The target is a TfoX family protein from the PVC group of bacteria, and the sequence used here may be just one domain of it.

Target sequence: MAYDEALERRLRSIFSDRKDVEVKKMFVGLCFMISKHMYCGFVGDTLMVRVGPEQYAKCLAEKYAREIDFTGKALKGMVYVTVEGVAKDADLQKWVDRCTKFISSLDPRGSD

Its binding site spans several strands rich in methionine, along with loops that carry both hydrophobic and charged side chains. The binder is a helical minibinder of 76 residues.

Starting binder: SRARRLLRRIRRAFKRLRDTIENSDDEAGKREARRLYDEIERLTAETVAEGDPEYARAATAYFMNAFDLAEDVLFQ

The predicted pose of the binder on its target:
């Protein structure tokens, strides 16, 4: 199934001022790597966002968020967000901000 | 189903990959991490080939996480 090229363009636009972005195609998905950390991506037309274990329960409770592993064995810290959940640019930015919050907490090894 | 069994195998391999990377940085550990990463890739391909979109998405997500986890050890 084809990807959502519009979603790809919207994500690239959000990250356009960064120089450390890599995009990798993986099976039925597209993964955005930033400074070698997985940030977000999409699988089919569904956004996959890395929000971390502290934000996970709150994010998963939102209307358009779903578990990655639907068999009940969650990849804690990651949720799917449906197309409706990111239809507005403000909603997409909200999810990206949550990714940024988590990834920023992980980068103690990147200290100069 | 076969897709379900494949996904369970992916989950097990992923947990072992994480443990290996966290607990080993010698050459034996790197070889085991490579083996596990390659196994996850193969199982993901098999899972996608089964044709069930939900299993394909879950397997792809595990592979993306495996790639992220292994990036510094295997692909630097």

All structures and binding effects here come from computation, not measurement. Each mutant of the binder is built from, and compared with, the best design so far, called the parent sequence.

## Mutant 1: Tyr55→Phe

Q: Tyr55, on the binder's third helix, rests against target Phe70. Is predicted binding stronger or weaker with Tyr55→Phe?

A: Neither; it is about equal, and the parent sequence stays. Phe55 keeps the same contact, suggesting that the hydroxyl adds little.

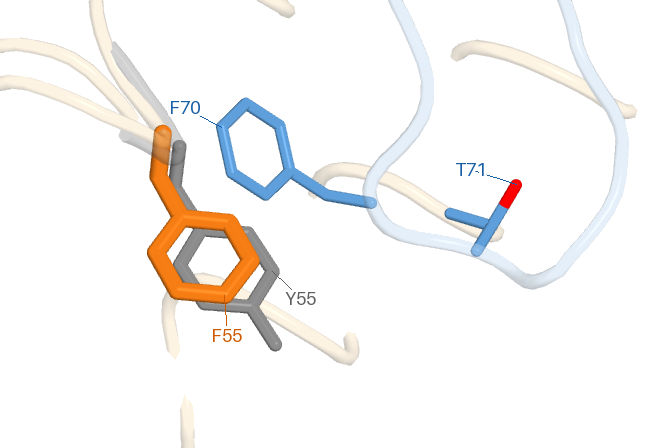
Tyr55→Phe beside target Phe70 and Thr71, with the old side chain gray, the new one orange and target residues blue. Dashes in these pictures mark polar contacts in a single prediction; a bond that most other predictions lack is treated as absent in the text.

## Mutant 2: Ala58→Asp + Tyr62→Met

Q: Ala58 grazes target Ile68 and Tyr80, while Tyr62 hydrogen-bonds to target Asp69 and touches Leu75. Does Ala58→Asp + Tyr62→Met compromise predicted recognition?

A: Yes, severely, and the pair is dropped. No reliable bound structure emerges. A charge beside hydrophobic residues could be costly, as could losing the aromatic ring.

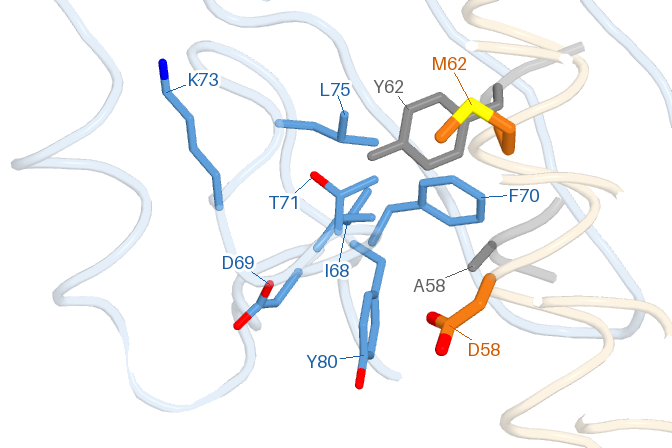
Ala58→Asp + Tyr62→Met near target Ile68, Asp69, Leu75 and Tyr80.

## Mutant 3: Arg18→Gln

Q: Arg18, on the first helix, has no lasting target contact. Is Arg18→Gln expected to at least match the parent sequence?

A: Yes, it surpasses it and is carried forward. Gln18 hydrogen-bonds to target Thr71 and lies against Lys73. A neutral amide probably suits that lysine better than another positive charge does.

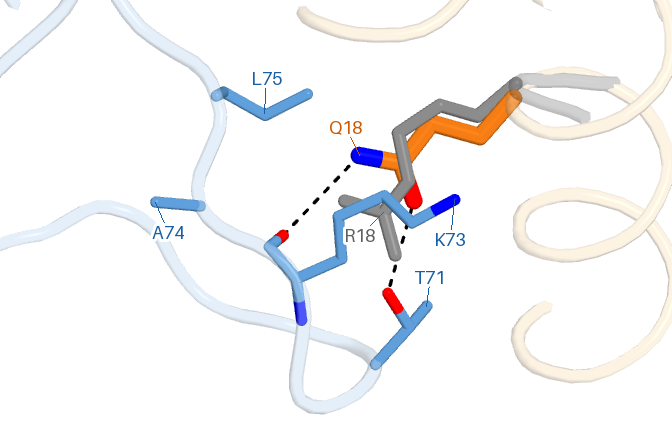
Arg18→Gln near target Thr71 and Lys73, with the old binder overlaid on the new pose.

## Mutant 4: Phe14→Met + Ala45→Tyr

Q: Phe14 nestles against target Phe70, Thr71 and Leu75, and second-helix Ala45 meets target Phe27. Does Phe14→Met + Ala45→Tyr improve the fit?

A: No, predicted binding worsens. Tyr45 still meets Phe27, but Met14 has no stable contact. Losing the ring against the target loop may explain this, though neither mutation is tested alone.

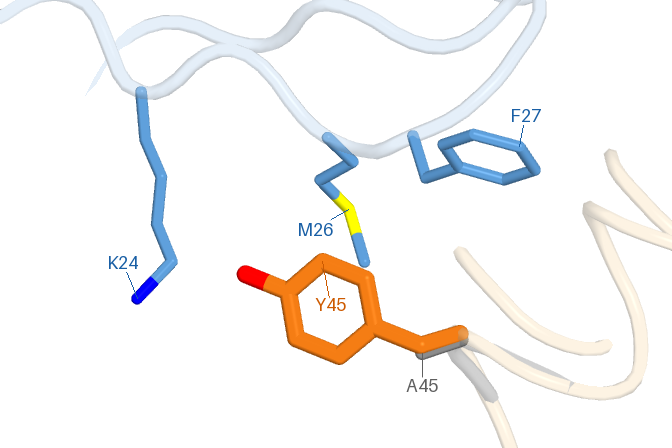
Ala45→Tyr near target Met26 and Phe27, with the old binder overlaid on the new pose.

## Mutant 5: Tyr62→Arg

Q: In the current parent sequence, Tyr62 leans on target Phe70. Is Tyr62→Arg predicted to bind worse?

A: Yes, worse. Arg62 forms a salt bridge with target Asp69, hydrogen-bonds to the Lys73 backbone and touches Leu75. However, it leaves Phe70 and the binder shifts, which may cost more than the new bonds repay.

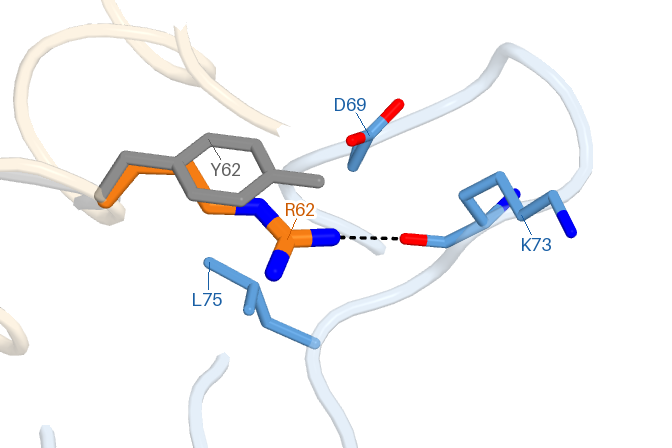
Tyr62→Arg near target Asp69, Lys73 and Leu75, with the old binder overlaid on the new pose.

## Mutant 6: Met64→Ile

Q: Third-helix Met64 sits among target Met26, Cys31, Gly41 and Met48. Does Met64→Ile make modelled binding stronger or weaker?

A: Weaker. Ile64 trades target Gly41 for Met38, and binder Glu71 loses its salt bridge to target Arg109. The local packing stays hydrophobic and offers no clear explanation.

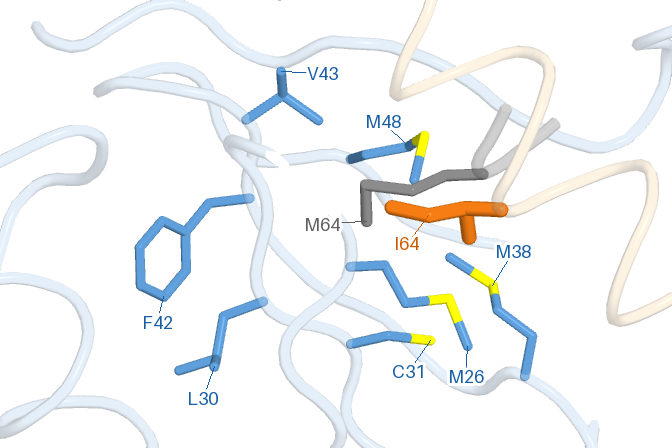
Met64→Ile among target Met26, Cys31, Met38 and Met48.

## Mutant 7: Glu41→Ser + Glu71→Gln

Q: Glu41 touches target Phe27, and Glu71 forms salt bridges with target Arg50 and Arg109. Does Glu41→Ser + Glu71→Gln compromise recognition?

A: No, predicted recognition is about the same, and the parent sequence stays. Ser41 only brushes Phe27. Gln71 hydrogen-bonds to the target's Lys36 backbone while binder Asp68 pairs with Arg109, perhaps offsetting the lost bridges.

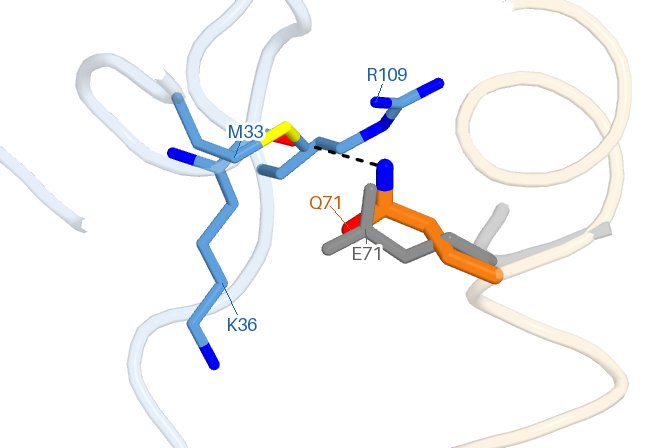
Glu71→Gln near target Lys36 and Arg109, with the old binder overlaid on the new pose.

## Mutant 8: Met64→Ile + Asp68→Tyr

Q: Met64 occupies the target's methionine patch, while Asp68 touches target Met38 and pairs with Arg50. Does Met64→Ile + Asp68→Tyr clear the bar set by the parent sequence?

A: Yes, it is predicted to bind better, and both mutations are kept. Ile64 contacts target Met26, Met38 and Met48, and Tyr68 lies against target Met38, Arg50 and Met78. Since Ile64 alone is a setback, the gain probably depends on tyrosine, whose broad ring suits methionine neighbors.

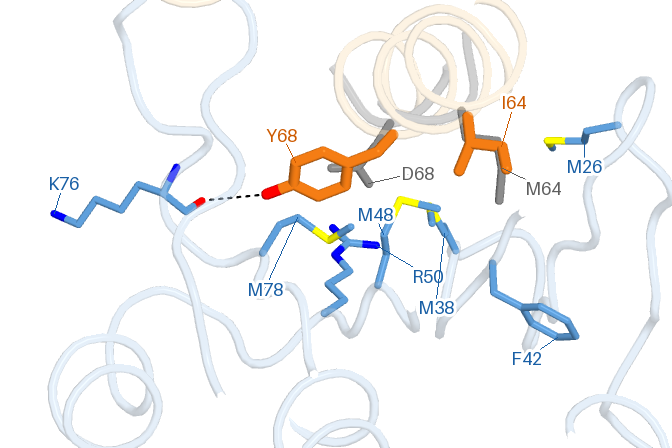
Met64→Ile + Asp68→Tyr near target Met38, Met48, Arg50 and Met78.

## Mutant 9: Phe63→His + Ile64→Met

Q: Phe63 covers target Met26 and Phe27, and Ile64 sits in the methionine patch. Does Phe63→His + Ile64→Met improve complementarity?

A: No, computed binding is essentially unchanged, so neither is kept. His63 retains both partners, and Met64 reaches further, to target residues including Leu30 and Val43. Both may be tolerated, or their effects may cancel.

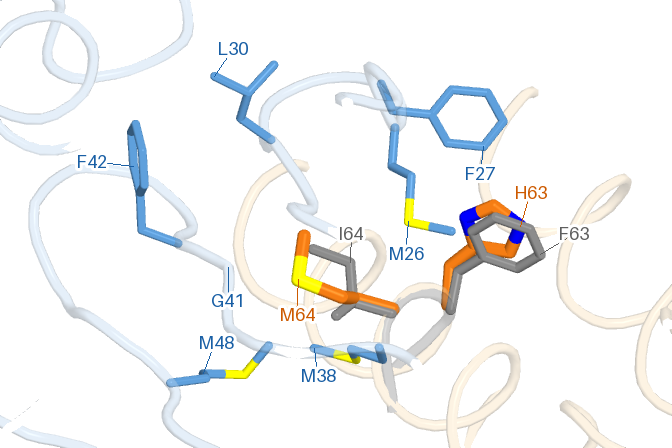
Phe63→His + Ile64→Met near target Met26, Phe27, Leu30 and Met48.

## Mutant 10: Ala61→Arg + Tyr62→Arg

Q: Ala61 and Tyr62 both touch target Phe70. Is Ala61→Arg + Tyr62→Arg expected to bind worse?

A: No, better, and it becomes the parent sequence. Arg61 stretches to target Val43 and Thr46, while Arg62 stays on Phe70. Neither makes a salt bridge, so arginine's long carbon chain may be what helps. Arg62 alone hurts an earlier parent sequence, suggesting that its surroundings matter.

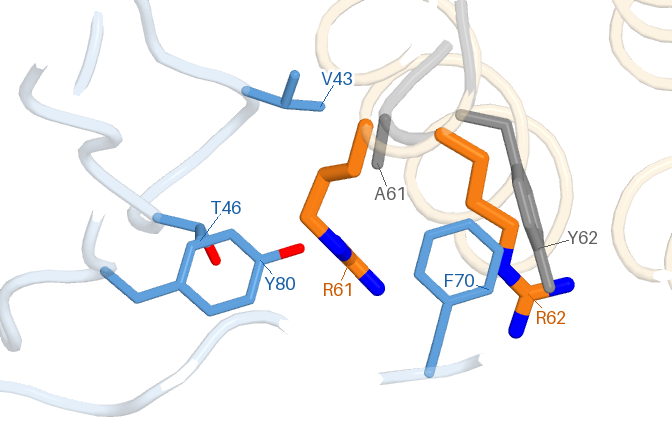
Ala61→Arg + Tyr62→Arg near target Val43, Thr46 and Phe70.

## Mutant 11: Thr60→Ser

Q: Thr60 contacts target Phe27, Val28 and Val43 and hydrogen-bonds to the Val28 backbone. Stronger or weaker with Thr60→Ser?

A: Predicted binding is about equal, so Thr60 stays. Serine preserves the hydrogen bond and the Val43 contact, apparently making the methyl group dispensable.

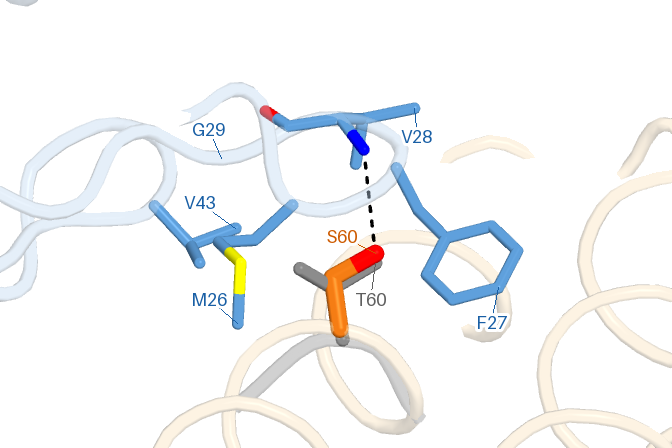
Thr60→Ser near target Phe27, Val28 and Val43.

## Mutant 12: Arg61→Ala + Arg62→Leu

Q: Arg61 lies along target Val43 and Thr46, and Arg62 along target Phe70. Does Arg61→Ala + Arg62→Leu impair modelled recognition?

A: Yes, it does. Both replacements touch Phe70, but alanine cannot reach Val43 or Thr46, a plausible source of the loss.

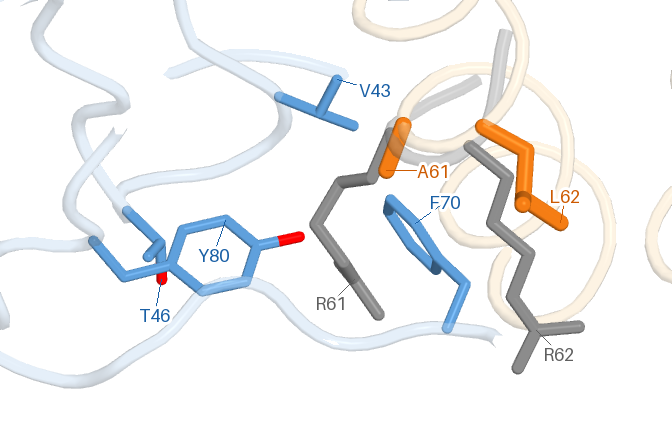
Arg61→Ala + Arg62→Leu near target Val43, Thr46 and Phe70.

## Mutant 13: Ile64→Val

Q: Ile64 now contacts target Met26, Cys31, Met38 and Met48. Is Ile64→Val at least as good as the parent sequence?

A: No, its predicted binding falls short. Valine keeps the methionines but loses Cys31. One carbon smaller, it probably underfills the space.

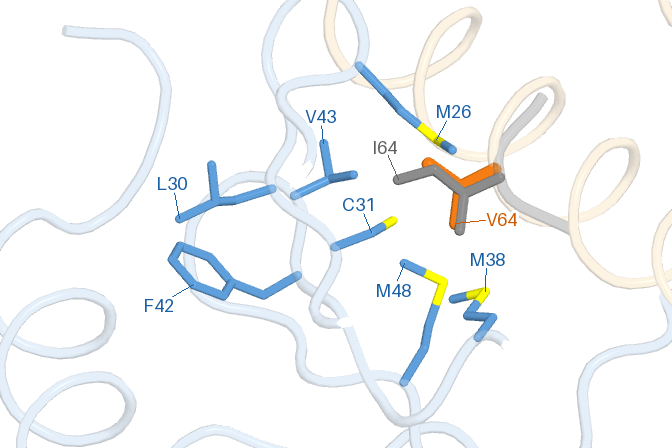
Ile64→Val among target Met26, Cys31, Met38 and Met48.

## Mutant 14: Lys15→Arg + Tyr68→Ile

Q: Lys15 touches target Thr71. Tyr68 contacts target Met38, Arg50, Leu75 and Met78 and hydrogen-bonds to the Lys76 backbone. Does Lys15→Arg + Tyr68→Ile improve the fit?

A: No, computed binding worsens. Ile68 loses Leu75 and the hydrogen bond. Arg15 bonds to the Thr71 backbone but brings positive charge close to target Lys73. Either mutation could be responsible.

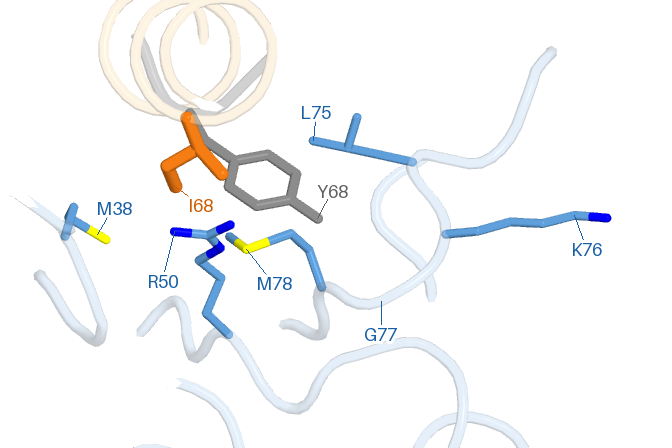
Tyr68→Ile near target Met38, Arg50, Leu75, Lys76 and Met78.

## Mutant 15: Phe14→Arg + Leu69→Gly

Q: Phe14 rests on target Phe70, Thr71 and Leu75, and binder Leu69 shares Leu75. Is Phe14→Arg + Leu69→Gly predicted to bind worse?

A: Yes, far worse, with no trustworthy bound structure to inspect. The pair likely strips hydrophobic cover from Leu75, and glycine may also loosen the third helix.

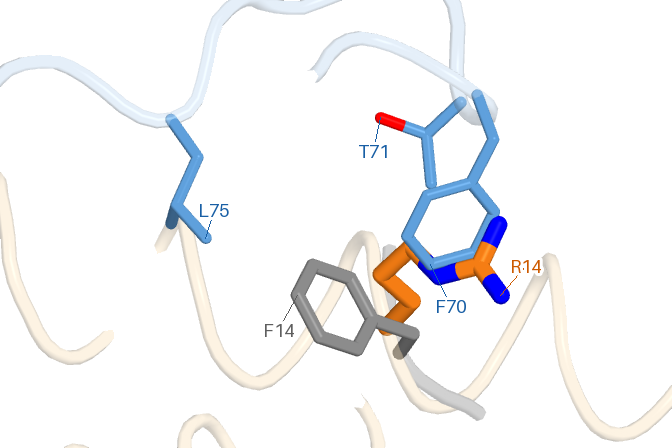
Phe14→Arg near target Phe70, Thr71 and Leu75, with the mutant overlaid on the earlier pose.

## Mutant 16: Arg61→Tyr + Gln76→Asp

Q: Arg61 contacts target Val43 and Thr46, and the binder's terminal Gln76 hydrogen-bonds to the target's Lys36 backbone. Does Arg61→Tyr + Gln76→Asp strengthen or weaken predicted binding?

A: It weakens it greatly. Tyr61 adds target Met48 and Phe70, but Asp76 loses its hold, and binder Asn65 no longer hydrogen-bonds to target Tyr80. The rigid ring may disturb its neighbors, though the two mutations' effects cannot be separated.

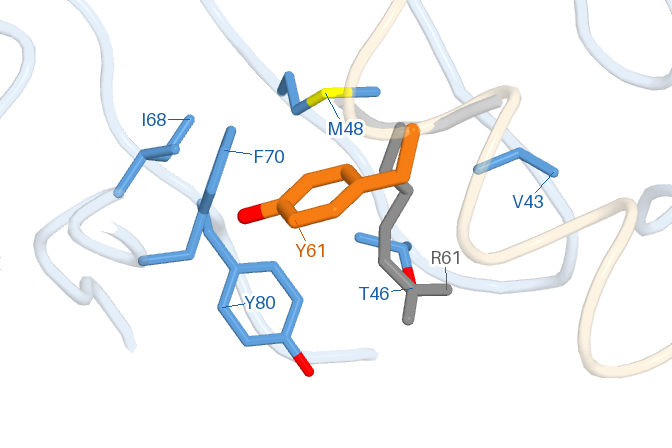
Arg61→Tyr near target Val43, Thr46, Met48, Phe70 and Tyr80.

## Mutant 17: Val48→Thr + Arg61→Glu

Q: Val48 presses on target Phe27, and Arg61 on target Val43 and Thr46. Does Val48→Thr + Arg61→Glu compromise recognition?

A: Yes, predicted recognition suffers. The more polar Thr48 only skims Phe27. Glu61 gives up Thr46 and hydrogen-bonds to target Tyr80, while binder Asn65 loses its own bond there. Poorer packing at either position could explain the decline.

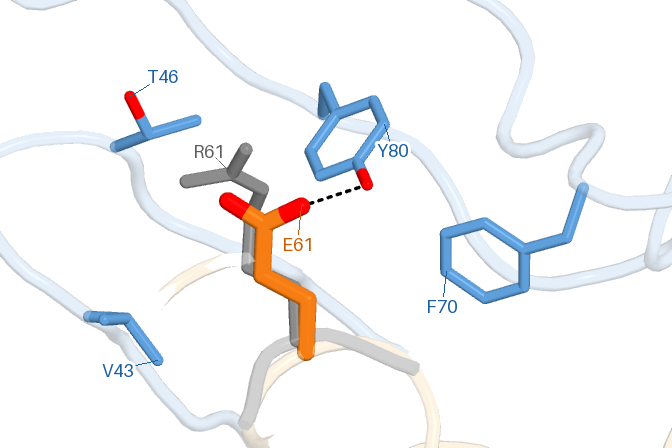
Arg61→Glu near target Val43, Thr46, Phe70 and Tyr80.

## What this target wants

The best design is mutant 10, predicted to bind far better than the start. It carries Arg18→Gln + Ala61→Arg + Tyr62→Arg + Met64→Ile + Asp68→Tyr.

Final binder: SRARRLLRRIRRAFKRLQDTIENSDDEAGKREARRLYDEIERLTAETVAEGDPEYARAATRRFINAFYLAEDVLFQ

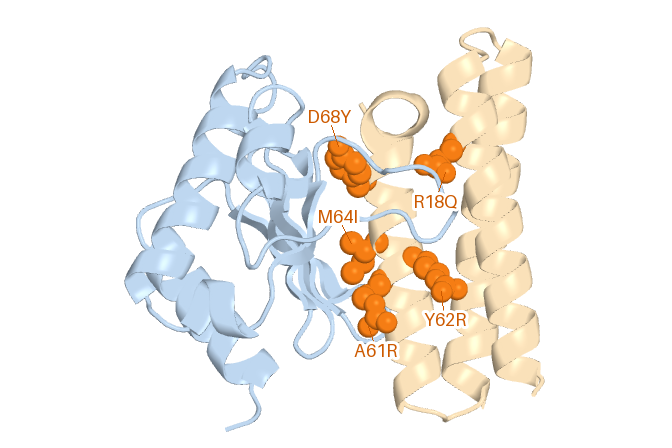
The final complex, with the target pale blue, the binder pale orange and side chains that differ from the start as orange spheres.

The predictions favor a third helix that covers the target's methionine-rich strands. That means a hydrophobic residue larger than valine at binder position 64, tyrosine at 68 for packing and a backbone hydrogen bond, and long arginines together at 61 and 62. Either serine or threonine serves at 60.

On the first helix, they favor aromatic Phe14 and neutral Gln18 against the target loop from Phe70 to Leu75. The second helix, including Val48, covers target Phe27.

They argue against shrinking binder position 64 or introducing Arg62 alone. Paired mutations also warn, less directly, against acids at 58, 61 or 76, tyrosine at 61, glycine at 69, and removing the rings at 14 or 68.